The target is PTS fructose transporter subunit IIB from Enterococcus.

Target sequence: MTKIVAVTACIAGIAHTYMAKANLEKFAKKKGLDIKVETQGAMGIENKLSISDVSEADVVIFAVDTNVSERGRFDGKPILTVGTSEVVKDGEETIDEAIALINK

Starting nanobody sequence: QVQLQESGGGLVQPGGSLRLSCAASGFTFRDYIMSWVRQAPGEGREWVSSITSRGTSTYYADSVKGRFTIARDNVKNTLYLLMDSLKSDDTAVYYCARVSLTGPGKYDSWGQGTQVTVSS

Folding the sequences together gives this model.
């Protein structure tokens, strides 16, 4: 089973961070894919991805409007970077883009 | 049962055009990323193009950019490859392939292929 890890982070309010998370989870589940989503915001890092979560991941999604804290955890992984608004608007497309990144 | 059936191949002169079609059945076509992959004689399979499930993003190998266009019709469950400015190096069997969502392999279903031959 393809494993995805994601980070959501938004400057302009907490709602986009959680809406992006929800859409990623919804569409990964729809496609039968495993996903774990960390959020970064004013409350700090929530649902922080472990070393094993990142190590086992086939692809990383940054759904972000700002810099990702502790970005070095993801060095060497395929990374798709998109804004939170794109994910809120179309989570299915975001999941497809991540899969297309690793299936060439 | 997943079925993919390519058509539209043939013999064409350099500079010519072809449109390949792939009829899909036995699965929810609109939920899958689809690709075209080709295999020239004596060569391994070479990825050509991919399209997202809703068709909003398309991807191309450098060797075909600007000449080939991938498209899909989710009402007719059909994938297309529009090939323009064909070159002898494009001679190959062209396969329609469904991108794997659940396994370690890149593609979990293939068509039987359609031959494209570009010769002067």
């Amino acid at each position: 089973m393809t494993k995805i890890v994601a980070v959501t982070a938004c400057i302009a309010g907490i709602a986009h961070t959680y809406m992006a998370k929800a859409n990623l989870e919804k569409f990964a589940k729809k496609k039968g894919l495993d996903i774990k989503v960390e959020t970064q915001g004013a409350m700090g890092i929530e649902n922080k991805l472990s070393i094993s979560d990142v190590s086992e991941a086939d692809v990383v999604i940054f759904a972000v409007d700002t810099n990702v804290s502790e970005r070095g955890r993801f060095d060497g992984k395929p990374i798709l970077t998109v804004g939170t608004s794109e994910v809120v608007k179309d989570g299915e497309e975001t999941i497809d883009e991540a899969i297309a990144l690793i299936n060439k | 049962q997943v079925q993919l059936q390519e058509s539209g191949g043939g013999l064409v002169q350099p500079g010519g055009s072809l449109r390949l079609s792939c009829a899909a059945s036995g699965f929810t076509f609109r939920d899958y990323i689809m690709s075209w992959v080709r295999q020239a004689p004596g060569e391994g399979r070479e990825w050509v193009s991919s399209i997202t499930s809703r068709g909003t993003s398309t991807y191309y190998a450098d060797s075909v950019k600007g000449r080939f266009t991938i498209a899909r019709d989710n009402v007719k469950n059909t994938l297309y490859l529009l090939m323009d400015s064909l070159k002898s190096d494009d001679t190959a069997v062209y396969y329609c392939a469904r991108v794997s969502l659940t396994g370690p392999g890149k593609y979990d279903s293939w068509g039987q292929g359609t031959q494209v031959t570009v010769s002067s």

Every structure here, and every verdict on whether an edit helps, hurts or preserves binding, is computed rather than measured.

## Isoleucine at 53

Is S53I likely to improve, impair or maintain binding? It is predicted to impair it severely. The binder's S53 hydrogen bonds to target D96 through both backbone and side chain, while the variant cannot be placed reliably on the target. Isoleucine removes the hydroxyl and probably crowds this close approach. The starting sequence remains the working design.

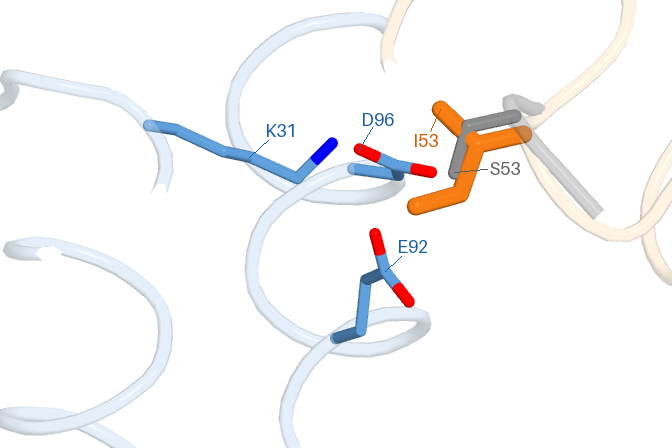
S53I laid onto the earlier design's pose, with the old side chain in gray, the new one in orange and target K31, E92 and D96 in blue. Dashes in these pictures mark polar contacts in a single prediction; the text follows the consensus of the predictions, so the two can differ.

## Lysine at 54

Is R54K affinity-enhancing, affinity-reducing or neutral? The prediction is affinity-enhancing. The binder's arginine forms a salt bridge with D90, in a target loop, and lysine keeps that bridge while also packing against D90. Its slimmer tip may let the positive charge settle more snugly beside the acid. R54K joins the working design.

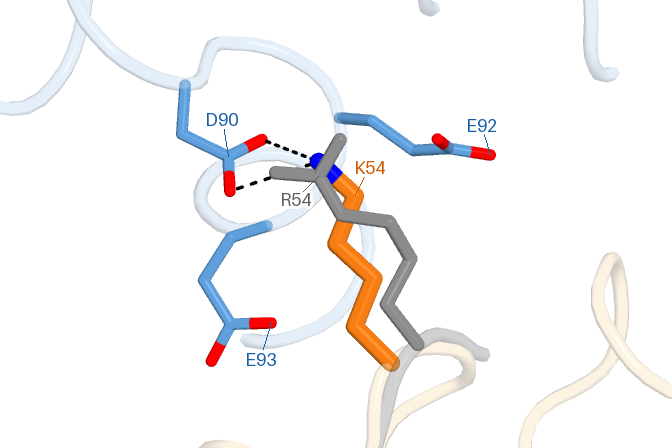
R54K beside target D90, E92 and E93.

## Leucine at 33, methionine at 100

Does a variant with I33L and S100M bind more or less avidly than the working design? Less avidly, as modelled. Leucine keeps the binder's contacts with target D96 and I99 and adds A100. Binder S100 only grazes target I99 and N103, and methionine finds no lasting partner. These contacts do not explain the decline, and neither edit can be blamed alone. Both are dropped.

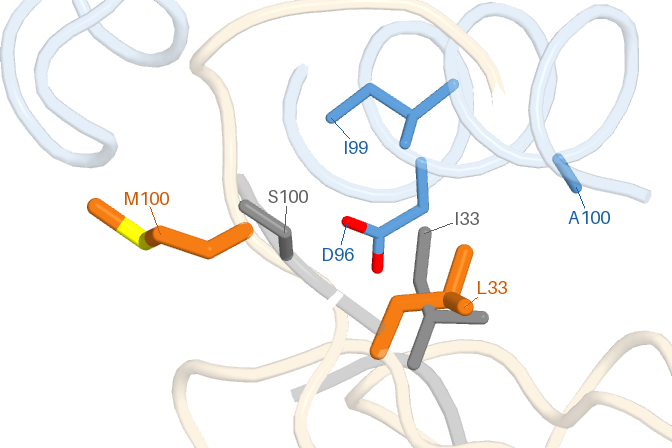
I33L and S100M with target D96, I99 and A100.

## Leucine at 54

What is the expected outcome of K54L? Probably diminished binding. The salt bridge to target D90 disappears, leaving leucine to brush D90, E92 and D96. Elsewhere, binder K106 loses its hydrogen bond to the backbone of target K104. A hydrocarbon side chain seems to offer little to this acidic patch, so the working design keeps K54.

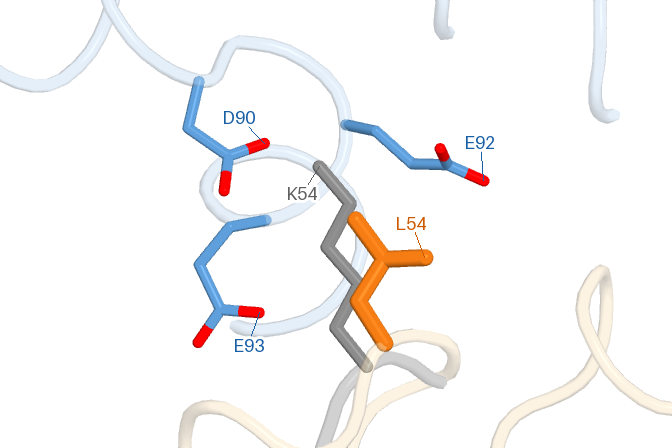
K54L near target D90, E92 and E93.

## Asparagine at 31

Does D31N raise, lower or preserve binding? It roughly preserves predicted binding. The binder's D31 sits near another negative charge, target E92. Asparagine removes that pairing and keeps the backbone hydrogen bond to target K31, while binder S57 gains a backbone hydrogen bond to target E93. These changes look helpful but bring no clear benefit, and D31 stays.

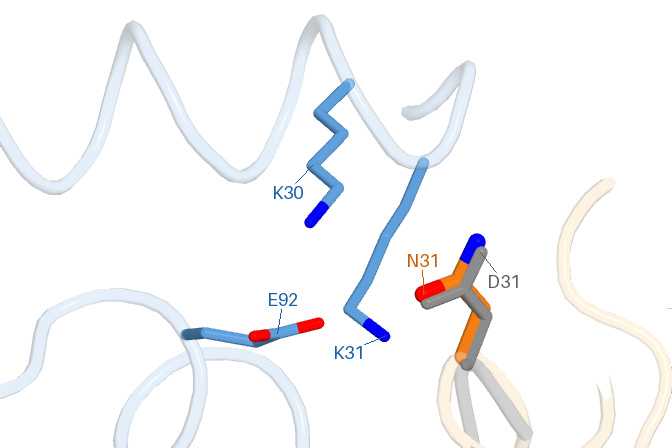
D31N with target K30, K31 and E92.

## Leucine at 99

Should we expect V99L to improve, impair or maintain binding? It likely impairs it. Valine and leucine both rest against target N103, and binder S57 even gains a backbone hydrogen bond to target E93, so the contacts give no clear cause. The shorter valine may simply fit this part of the binder's CDR3 loop better, and it is retained.

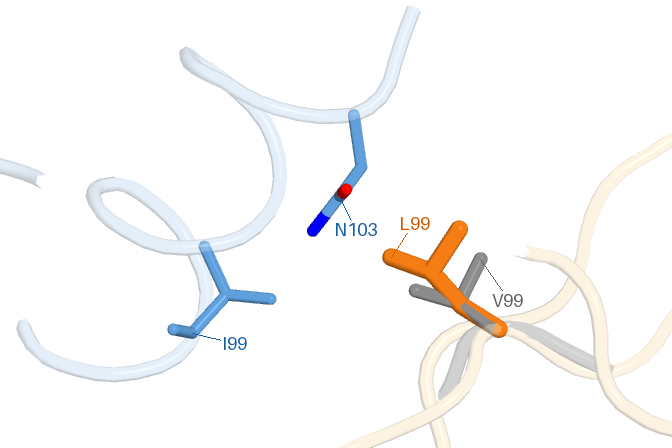
V99L beside target I99 and N103.

## Aspartate at 53, isoleucine at 99

Do S53D and V99I together enhance affinity, reduce it or leave it alone? They sharply reduce computed affinity, and no dependable bound structure emerges. In the working design, S53 hydrogen bonds to target D96 and V99 leans on target N103. Aspartate would put one negative charge against another at D96, a plausible cause, although its effect cannot be separated from that of V99I. Neither edit is kept.

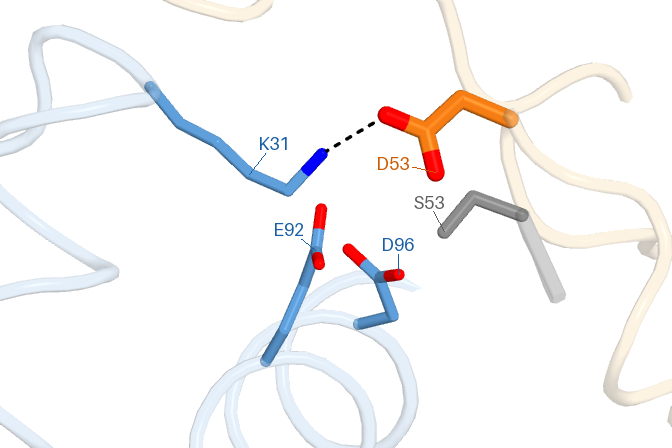
S53D with target K31, E92 and D96.

## Asparagine at 52

Would the T52N variant hold the target more or less avidly? Far less avidly, according to the prediction. Binder T52 hydrogen bonds to target E93 and packs against E93 and D96, a turn apart on a helix. With asparagine, the binding arrangement becomes uncertain. Threonine's compact pairing of hydroxyl and methyl probably suits this spot in a way the longer amide cannot. T52 stays.

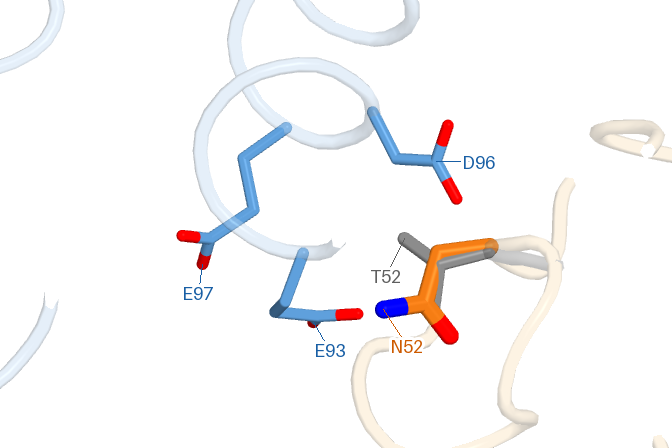
T52N laid onto the earlier design's pose, with target E93, D96 and E97.

## Histidine at 102

What should we expect from T102H? Probably unchanged binding. Binder T102 only skims target M1, T2, K31 and G32. Histidine makes a backbone-to-backbone hydrogen bond with M1, hydrogen bonds to the backbones of K31 and G32, and lies against G32. The new bonds may merely replace ones these groups would make with water. The working design keeps T102.

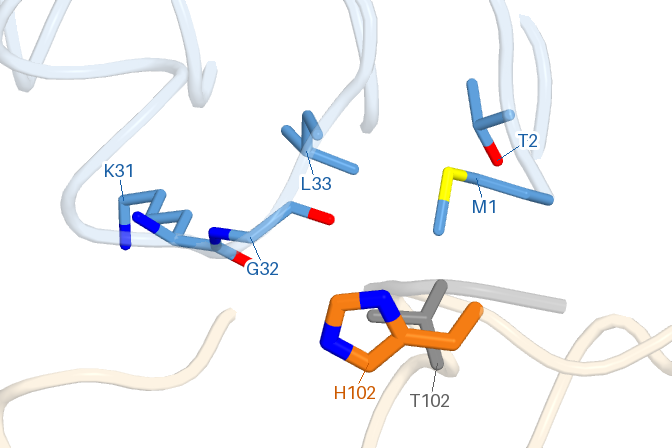
T102H among target M1, T2, K31, G32 and L33.

## Lysine at 59

Will Y59K raise, lower or preserve binding? It lowers modelled binding a great deal. The binder's Y59 covers target A100, while the lysine variant has no convincing position on the target. A broad aromatic ring is a good partner for alanine's methyl group, and a flexible, charged chain is presumably a poor substitute. Y59 is retained.

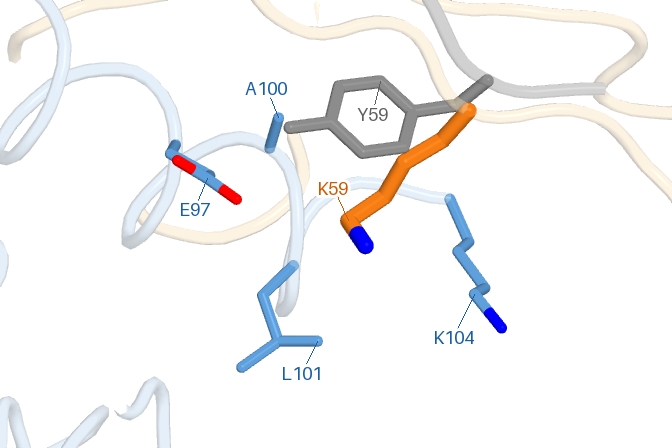
Y59K with target E97, A100, L101 and K104.

## Alanine at 33

Is binding likely to be improved, impaired or maintained by I33A? Badly impaired, the calculation suggests. Binder I33 packs against D96 and I99 on the target helix, and with alanine the complex can no longer be modelled with confidence. Trimming the side chain to a methyl group probably leaves a gap against that helix. I33 stays.

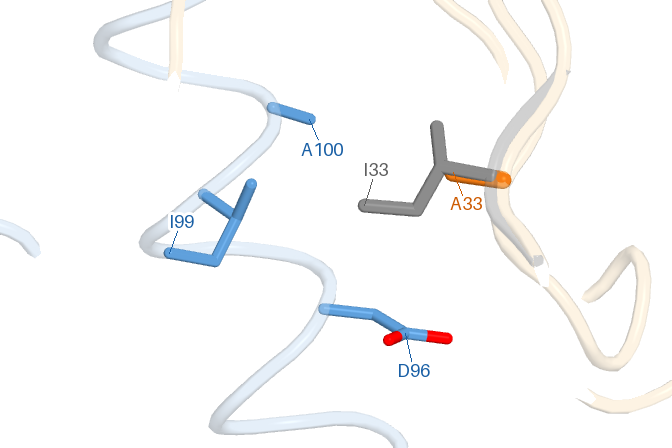
I33A laid onto the earlier design's pose, with target D96, I99 and A100.

## Valine at 106

Does K106V count as affinity-enhancing, affinity-reducing or neutral? It is predicted to be strongly affinity-reducing. Binder K106 lies against K104, at the end of the target chain, and hydrogen bonds to its backbone. The valine variant yields no trustworthy placement. Valine has neither lysine's reach nor its hydrogen-bonding amine, and either loss could matter. The working design keeps K106.

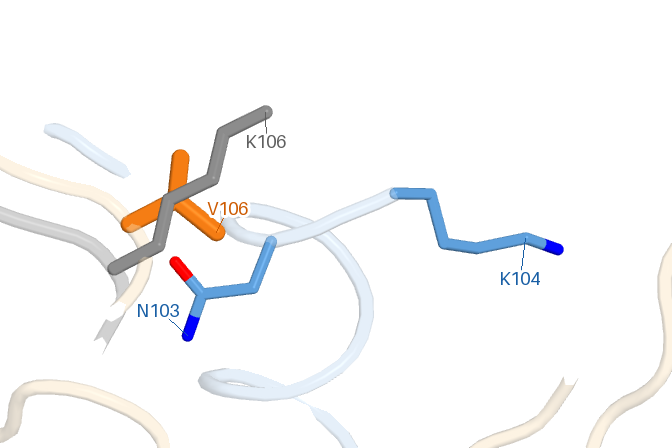
K106V beside target N103 and K104.

## Glycine at 53, lysine at 56

With S53G and T56K, does the nanobody bind more or less avidly? More avidly, as computed. Glycine gives up serine's side-chain hydrogen bond to target D96 but keeps the backbone one. Lysine trades threonine's hydrogen bond to target E93 for packing against it and a salt bridge with target D90. Binder I33 also reaches target A100, and binder S57 gains a backbone hydrogen bond to E93.

Extra positive charge beside an acidic patch is an appealing explanation, but glycine may also ease the fit, and neither edit is tested alone. Both enter the working design.

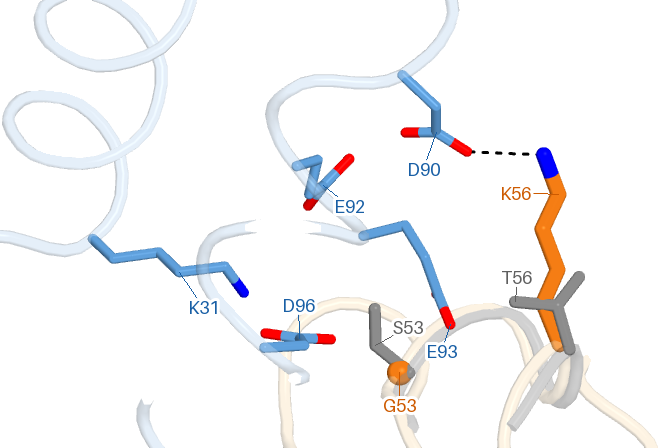
S53G and T56K with target K31, D90, E92, E93 and D96.

## Tyrosine at 101

What is L101Y expected to do? Probably improve binding. The binder's L101 packs against target K31 and L33 and makes a backbone hydrogen bond to target T2. Tyrosine keeps all of this, extends the packing to target D96 and I99, and hydrogen bonds to D96. Its ring and hydroxyl seem well matched to a site that mixes nonpolar surface with an acid.

Nearby, binder T102 gains a backbone-to-backbone hydrogen bond with target T2, and binder K106 picks up packing against target K104. L101Y is carried forward.

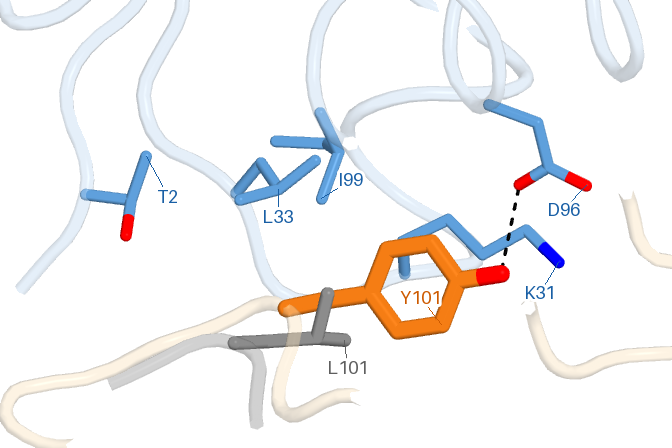
L101Y among target T2, K31, L33, D96 and I99.

## Alanine at 54

Is binding raised, lowered or preserved by K54A? In the model, it is about preserved. Alanine loses the packing and salt bridge with target D90 and makes only glancing contact with target E93 and D96. Binder K56 now also pairs with D90, which may be why losing K54 is tolerated here when K54L is costly in the earlier background. Alanine's smaller size could matter too. With no clear gain, K54 stays.

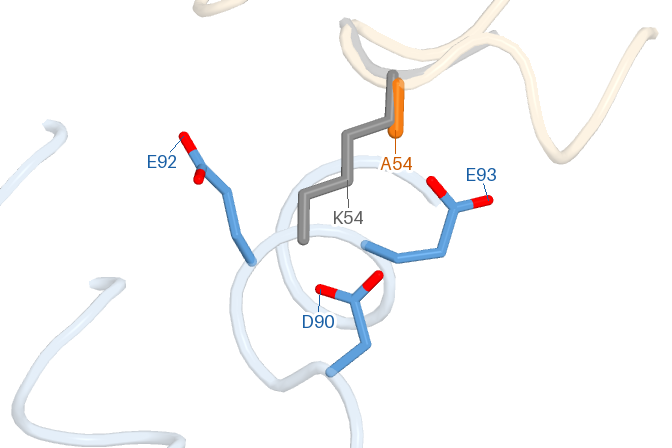
K54A near target D90, E92 and E93.

## Tyrosine at 33

Would I33Y improve, impair or maintain binding? It is expected to impair it greatly. Binder I33 touches target D96, I99 and A100, whereas tyrosine keeps only A100. Binder V99 also loses contact with target N103, and binder T102 loses its backbone-to-backbone bond with target T2, although binder Y101 gains a hydrogen bond to target K31. The large ring probably shifts the neighbouring CDR3 loop out of place. I33 is retained.

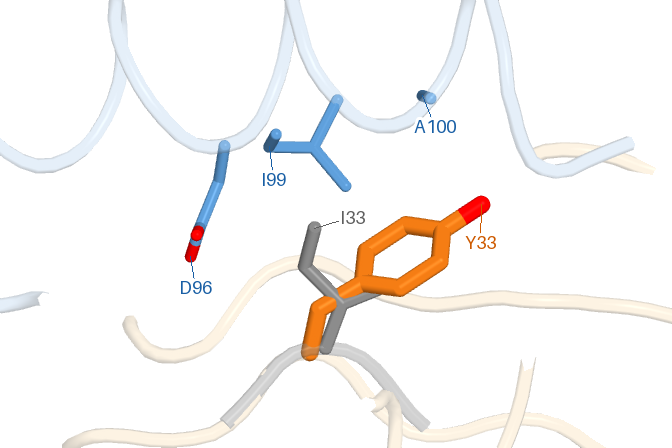
I33Y with target D96, I99 and A100.

## What this target wants

The best design overall carries S53G, R54K, T56K and L101Y, and its predicted binding is far better than that of the starting nanobody.

Final sequence: QVQLQESGGGLVQPGGSLRLSCAASGFTFRDYIMSWVRQAPGEGREWVSSITGKGKSTYYADSVKGRFTIARDNVKNTLYLLMDSLKSDDTAVYYCARVSYTGPGKYDSWGQGTQVTVSS

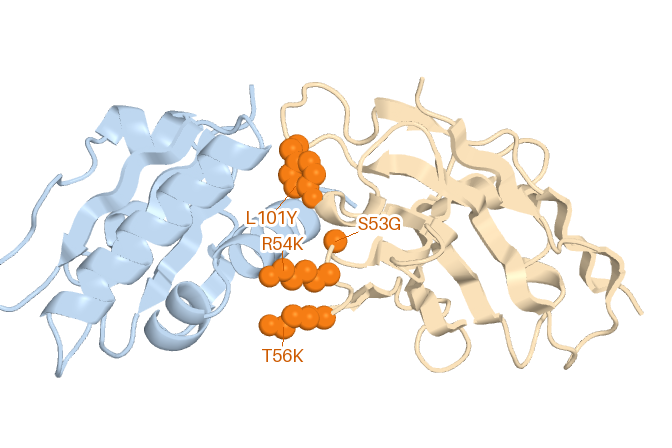
The whole final complex, with the target in pale blue, the binder in pale orange and the side chains that differ from the start as orange spheres.

The predictions favor positive charge facing target D90. Lysine does better than arginine at binder position 54, though that charge appears dispensable once position 56 supplies a lysine. Beside target E93 and D96, they favor compact binder residues: threonine rather than asparagine at 52, and glycine or serine at 53. Bulk at 53 is best avoided, and probably negative charge too.

Along the target helix from D96 to A100, shape seems decisive. Binder position 33 does best with isoleucine, while both the smaller alanine and the larger tyrosine fare far worse. Tyrosine is favored over lysine at binder position 59, where it covers A100, and over leucine at 101, where it combines broad packing with a hydrogen bond to D96.

At the target's terminal N103 and K104, the predictions favor valine over leucine at binder position 99 and a long lysine over valine at 106. Binder positions 31 and 102 tolerate the polar replacements tried without benefiting from them, so added contacts alone are a poor reason to expect tighter binding.